# Mutating a nanobody against an ArsR-type protein

The target was a bacterial HTH arsR-type domain-containing protein.

Target sequence: MRPLIHPAIDDVRPEAILHALSDPARAAIFARIMRAGCVEACSALAAVGDRVIPKSSLSNHFKILREAGLIRSERAGVEVRNHSRWDEIEARFPGLLPGIINAYAATPAGNADGIAALDDD

Starting nanobody, numbered sequentially along the chain: QVQLVESVGGLVQPGDSLRLSCAASGPIPPDISMAWFRQVPGKEREFVSHILSGDFTGYADSVEGRFTISRDSAKRTVYLQMNTLAPEDTAAYYCAARTPGGPSSVEPEHYDSWGQGTLVTVSS

The two are predicted to dock like this:
Amino acid sequence: MRPLIHPAIDDVRPEAILHALSDPARAAIFARIMRAGCVEACSALAAVGDRVIPKSSLSNHFKILREAGLIRSERAGVEVRNHSRWDEIEARFPGLLPGIINAYAATPAGNADGIAALDDD
Amino acid sequence: QVQLVESVGGLVQPGDSLRLSCAASGPIPPDISMAWFRQVPGKEREFVSHILSGDFTGYADSVEGRFTISRDSAKRTVYLQMNTLAPEDTAAYYCAARTPGGPSSVEPEHYDSWGQGTLVTVSS
């Protein structure tokens, strides 16, 4: 069983966050995890917004998010549960994640991928 | 010491709405992450909704579209608006809080502070 690699928060790099969220499908996956958490086997992630994400790509998306420090993955028996590291990153880089999420939400492609704006409407 | 006090719940009919509030006091930043959990006797506590720093919100699949979490940071109060209530929503509802900078989670063990709970009953 291969260990899940997570950087310590002090080792999280802004360029890694930017790279991880540069793919709109991966940003939508992160936004879904941020909103509700997710069991990795959750089939709802295979169809985020208007996209159908191939199952073989989901594992790589989670790996990139995990190694960038955006999610924490924990094994629970045969399943993997993914949790957002939003609060940790917000404490270290205030405004970074809201800026990225809101930029996606302001474009038609971002809304179609299920990325919503913050609730301070 | 952080204290969380939920509003009084209630007995309602299916299809009704109810709003819960949770007031926080003590040494707590105004943007602390807060959540609502619920528990039916004999079952584990179930995640309902959370509001993260920066006011990002999230919902369990079973309540998305029906429940809305919000925050008034000046009053240090979090609200749960529950619409279209069904008998399956009958539970004790708990407000919870956790320190900023820790891992964000939908699991109860990641929360430092808890209210005493308030009962919501939706008649069948």

Every structure and binding outcome here was a computed prediction, with no experimental measurement behind it.

## CDR2 and CDR3 around the target's W86

The first variant, L52→G + G101→D + S104→Y + E107→W, was strongly disfavored by the calculation relative to the starting nanobody. Originally, L52 in CDR2 lay against the target's M34 and W86. In CDR3, G101 brushed the target's D87 and E88, S104 hydrogen-bonded backbone to backbone with its S84, and E107 formed a salt bridge with its R81.

The variant had no reliable modelled pose, so its new contacts were unknown. Lost hydrophobic packing, a lost charge pair or a new acid beside acidic neighbors could each have contributed. The starting nanobody remained the template, the best design so far and the basis for further mutations.

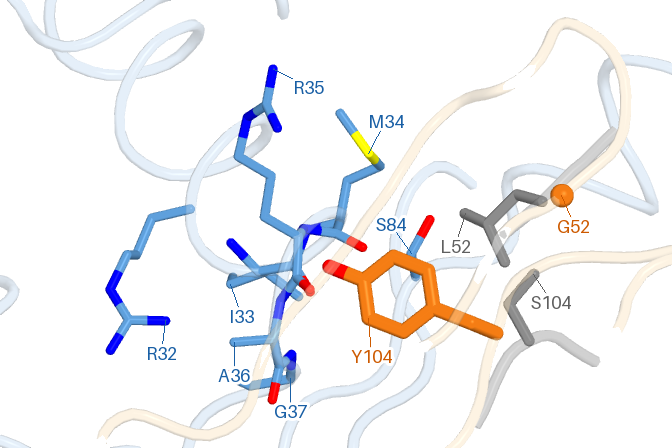
S104→Y and L52→G laid onto the template's pose, with old side chains in gray, new ones in orange and target residues, including M34, R35 and S84, in blue. Dashes in these pictures mark polar contacts in a single prediction; some don't hold up in repeat predictions, and the text doesn't count them.

D55→P + S104→H ranked far lower than the template. The nanobody's D55 had no stable partner, whereas S104 sat against the target's S84. The variant could not be placed with confidence. Proline may have strained CDR2, or histidine may have been too bulky for the serine's place.

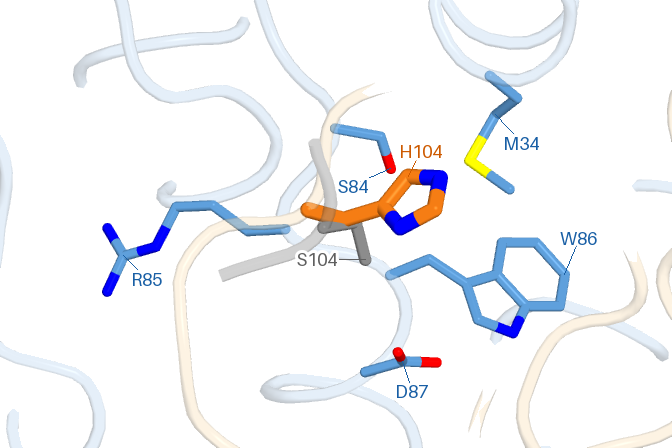
S104→H with the target's M34, S84, R85, W86 and D87.

H110→N was predicted to be beneficial and became the new template. This CDR3 histidine had only grazed the target's E74, and asparagine made no lasting contact, so the site itself offered little explanation. Elsewhere, the nanobody's S53 traded its hydrogen bonds to the target's W86 and D87 for a side-chain bond to W86. S104 gained packing against the target's R85 and a hydrogen bond to the W86 backbone. That rearrangement may have accounted for the gain.

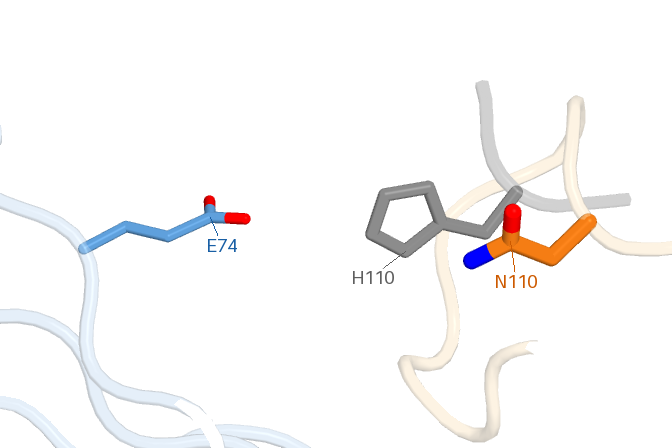
H110→N beside the target's E74.

## The loops facing the target's D87 and E88

G101→H was computed to be highly unfavorable and was dropped. This CDR3 glycine had lightly touched the target's helical residues D87, E88 and A91, and no dependable pose emerged with histidine. Glycine fits tight spaces and allows unusual backbone angles, either of which the loop may have needed here.

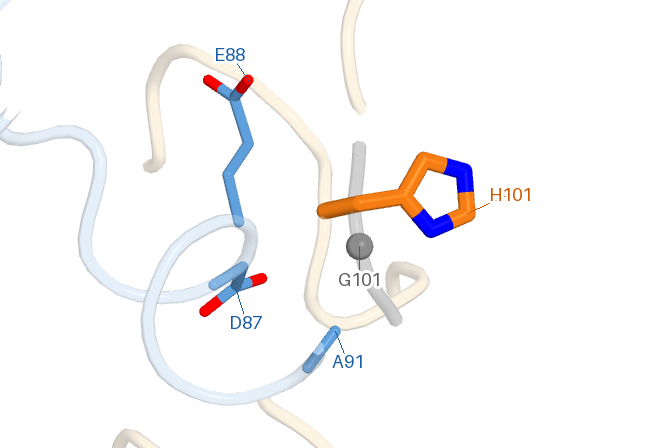
G101→H laid onto the template's pose, with the target's D87, E88 and A91.

The calculation strongly disfavored S33→N + S53→D + F56→Y + R98→N. In the template, the target's D87 accepted a hydrogen bond from S33 in CDR1 and paired with R98 in CDR3. In CDR2, S53 hydrogen-bonded to the target's W86, while F56 rested on that ring and on M34.

No trustworthy complex was obtained. Removing a positive charge and adding a negative one near D87 plausibly hurt, though the effects of the four mutations could not be separated.

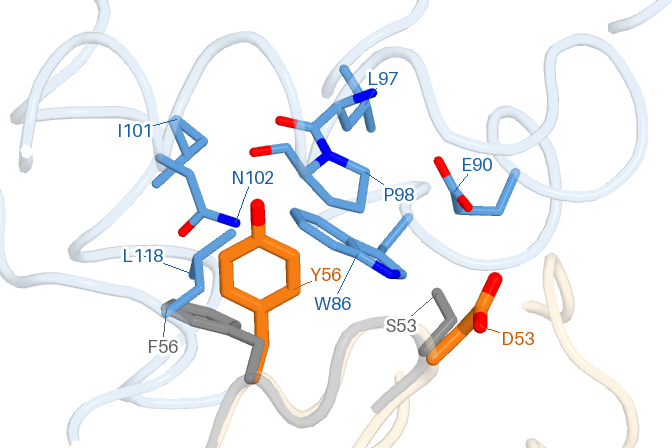
F56→Y and S53→D laid onto the template's pose, with target residues including W86, E90, P98 and I101.

S53→Y + T57→Y + S104→R + V106→T ranked far below the template. The nanobody's S53 had bonded to the target's W86, and S104 to the backbone of W86 and D87. V106 had leaned on the target's G37, and T57 had skimmed its R35 and L118. The variant's placement was uncertain, but much longer side chains would probably struggle to reproduce the serines' short-reach hydrogen bonds.

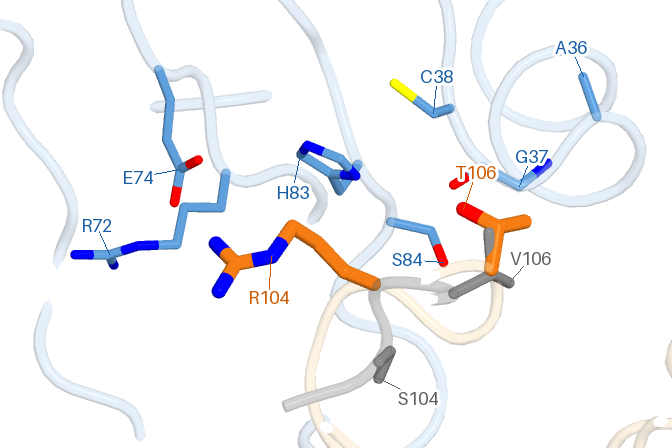
S104→R and V106→T laid onto the template's pose, with target residues including G37, R72, H83 and S84.

For D55→P + T57→L + G102→L + S104→F, the prediction was strongly deleterious, and the template stayed as it was. The first three positions had made only glancing contacts, G102 with the target's D87 and E88. S104 had been more closely engaged, tucked against the target's R85 and D87. Phenylalanine adds bulk there and has no hydroxyl to offer the target's backbone. With several mutations and no credible pose, this was only one possible cause.

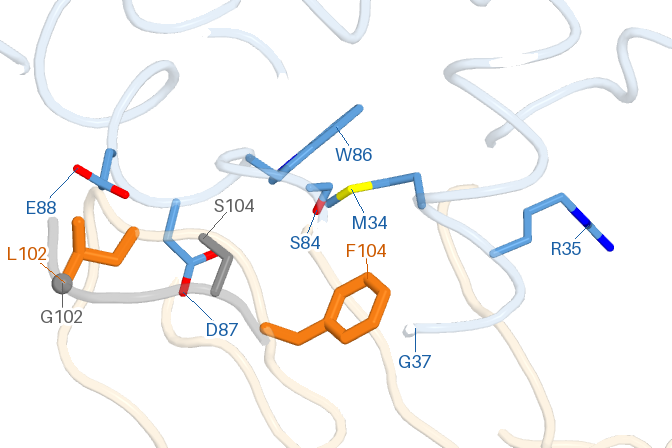
S104→F and G102→L laid onto the template's pose, with target residues including S84, W86, D87 and E88.

## CDR3 and the target's strands

E109→K was predicted to be neutral and was not kept. Neither glutamate nor lysine at this CDR3 position held a consistent contact with the target. The nanobody's E107 lost its salt bridge to the target's R81, and S104 lost its packing against D87, with no evident net cost.

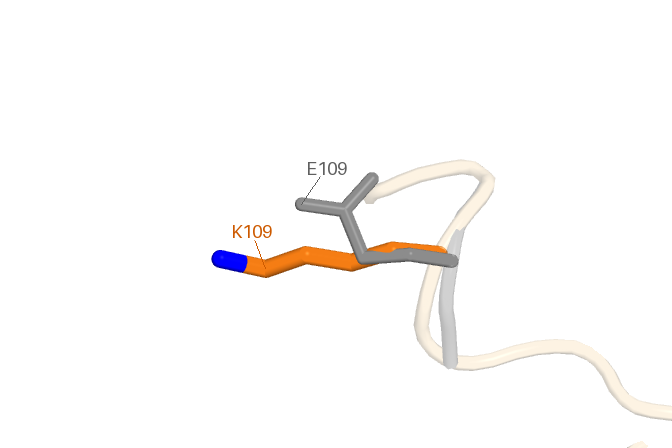
E109→K, with no target residue close enough to be drawn.

I32→A + P103→E + E109→K + Y111→F was favored by the calculation, and all four mutations entered the template. Positions 32, 109 and 111 had no persistent target contact before or after. P103 had just reached the target's E88, whereas E103 lay along its strand residue R72 and formed a salt bridge with it.

That charge pair was a plausible source of the gain, although this variant did not isolate it. There were possible costs too: E103 sat near the target's similarly charged E74 and E88, and S104 no longer pressed against D87.

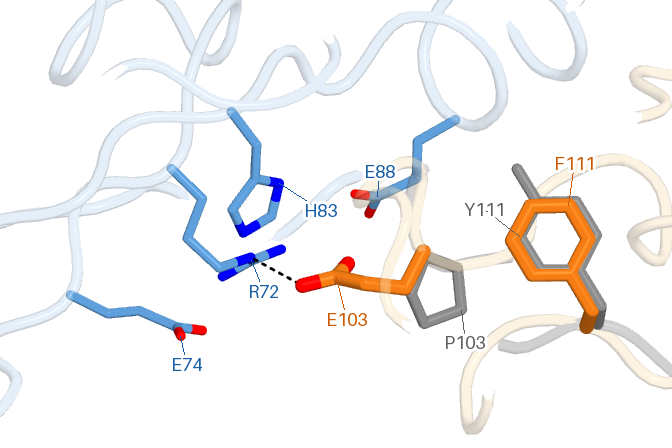
P103→E and Y111→F with the target's R72, E74, H83 and E88.

## The target's R35 and D87 surfaces

T57→Y + R98→S was computed to be much less favorable than the new template. The nanobody's T57 had made only faint contact with the target's R35 and D120, while R98 had supplied the salt bridge to D87. No convincing pose was found. Serine has neither arginine's reach nor its charge, which suggested one cause, but the tyrosine may also have interfered.

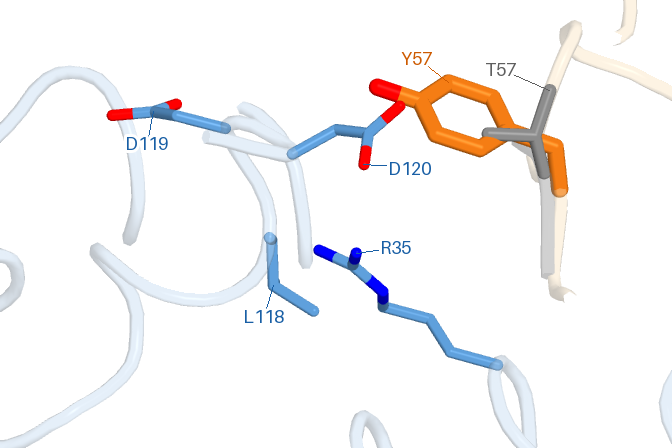
T57→Y laid onto the template's pose, with the target's R35, L118, D119 and D120.

L52→R + T57→S + S104→D + S105→Y was heavily disfavored. In the template, L52 covered the target's M34 and W86, S104 bonded to its backbone at W86 and D87, and S105 rested against its H83. The new contacts could not be established. Arginine may have been a poor match for the nonpolar patch, and aspartate may have been repelled by D87.

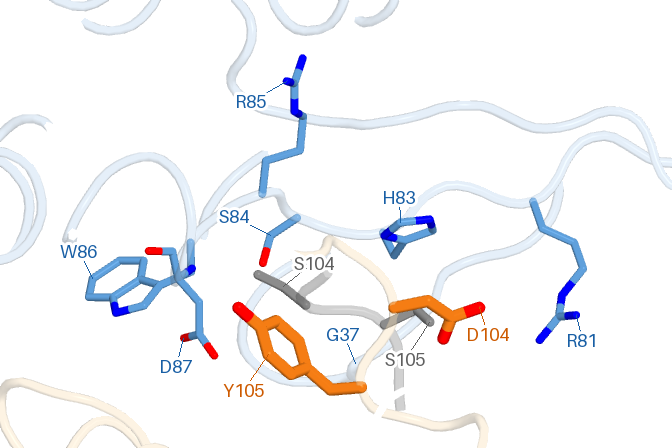
S104→D and S105→Y laid onto the template's pose, with target residues including H83, R85, W86 and D87.

With T57→A + G58→D, the nanobody ranked far lower, again leaving the template unchanged. Both CDR2 residues had only brushed the target's R35, and the variant gave no reliable pose, so the contacts did not explain a drop this large. One possibility was a disturbance of neighboring Y59, whose backbone hydrogen-bonded to that of R35.

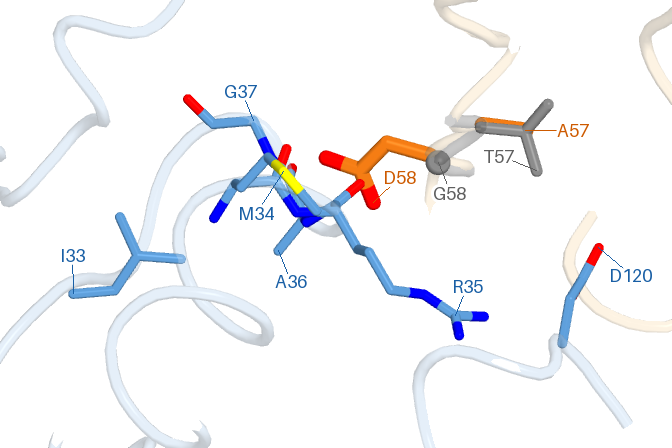
G58→D and T57→A laid onto the template's pose, with target residues including M34, R35, A36 and D120.

## CDR3 at the target's R72, D87 and H83

E103→Y was predicted to be strongly deleterious and was discarded. Tyrosine still lay against the target's R72, but the salt bridge was gone. The nanobody's F56 also lost contact with the target's I101, and E107 came close to the like-charged E74. Since packing against R72 survived, the result suggested that glutamate's charge was what mattered at position 103.

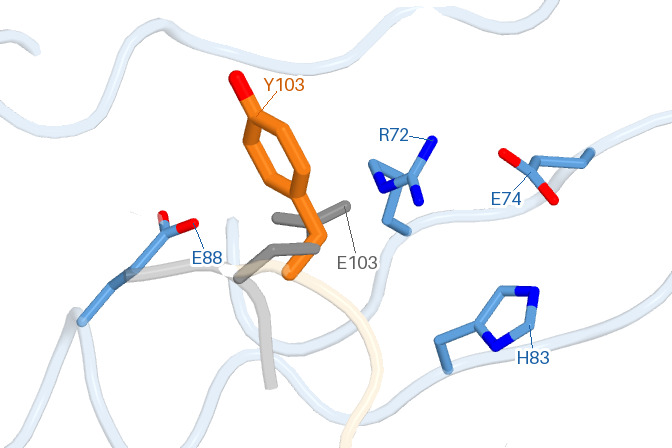
E103→Y with the target's R72, E74, H83 and E88.

R98→G ranked far below the template. It removed the side chain that paired with the target's D87, and the complex could no longer be modelled with confidence. Unlike the earlier combinations, this variant isolated the arginine's importance. The lost salt bridge was the likeliest reason, though glycine may also have loosened CDR3.

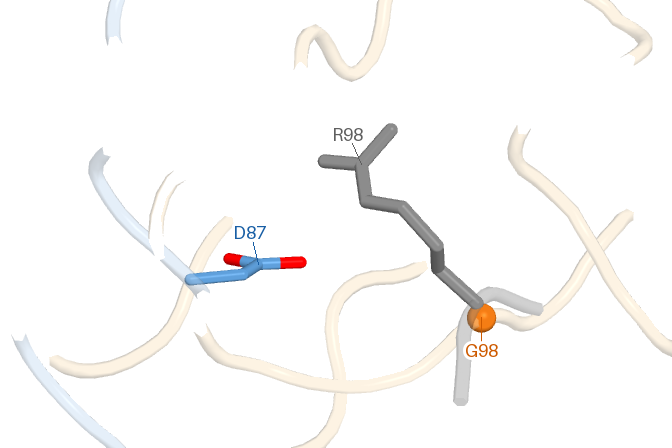
R98→G laid onto the template's pose, beside the target's D87.

S105→G + N110→H was computed to be favorable, and both mutations were kept. S105 had packed against the target's H83. Glycine only grazed H83 and S84, and the restored H110 now lay against H83 instead. The backbones of the nanobody's S104 and V106 gained hydrogen bonds to the target's R72 and H83, respectively. V106 shifted its packing from the target's G37 to A36, and E103 was no longer close to the acidic E88.

Glycine may have let the loop settle closer to the strands. Because removing H110 had helped earlier, its value may have depended on the surrounding sequence, or G105 may have supplied the whole gain.

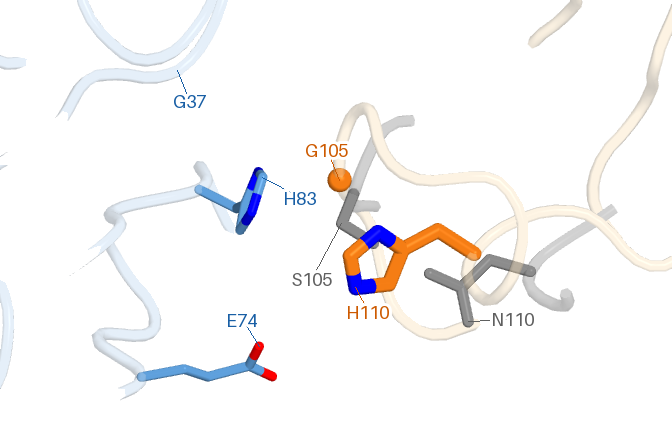
S105→G and N110→H with the target's G37, E74 and H83.

## The whole interface

That variant was the best overall and ranked far higher than the starting nanobody, with moderate confidence in its predicted interface. It carried I32→A + P103→E + S105→G + E109→K + Y111→F.

Final sequence: QVQLVESVGGLVQPGDSLRLSCAASGPIPPDASMAWFRQVPGKEREFVSHILSGDFTGYADSVEGRFTISRDSAKRTVYLQMNTLAPEDTAAYYCAARTPGGESGVEPKHFDSWGQGTLVTVSS

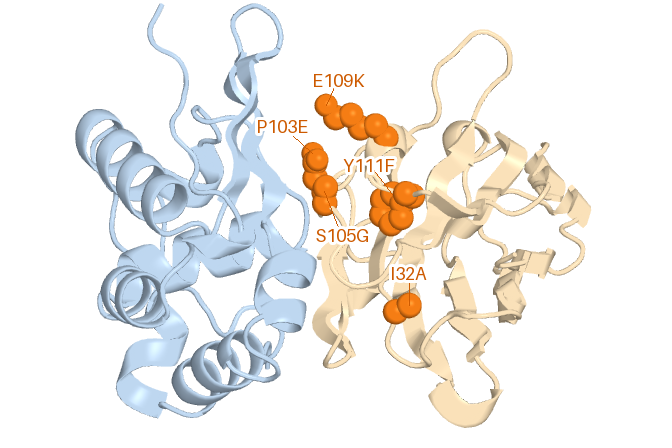
The final complex, with the target in pale blue, the nanobody in pale orange and side chains that differ from the start as orange spheres.

The predictions favored a binder with hydrophobic L52 and F56 against the target's M34 and W86, and with charges matched to the nearby surface. The clearest evidence, from single mutations, supported arginine at 98 facing the target's D87, glutamate at 103 facing its R72, and glycine at 101.

Small serines at 33, 53 and 104 supplied hydrogen bonds around the target's W86 and D87, and G105 and H110 were favored as a pair near its H83. In the final model, H50 and Y59 bonded to the target's backbone around R35, while D61, E107 and K109 formed salt bridges with its R32, R81 and E74, respectively. The individual worth of those contacts was not established, and E109→K alone had been neutral.

The calculation argued against removing the charge at 98 or 103 and against adding bulk at 101. Every variant that altered L52, T57 or S104 was also strongly disfavored, though always with other mutations present. On balance, the predictions favored leaving that core intact and adjusting CDR3 where it met the target's strands.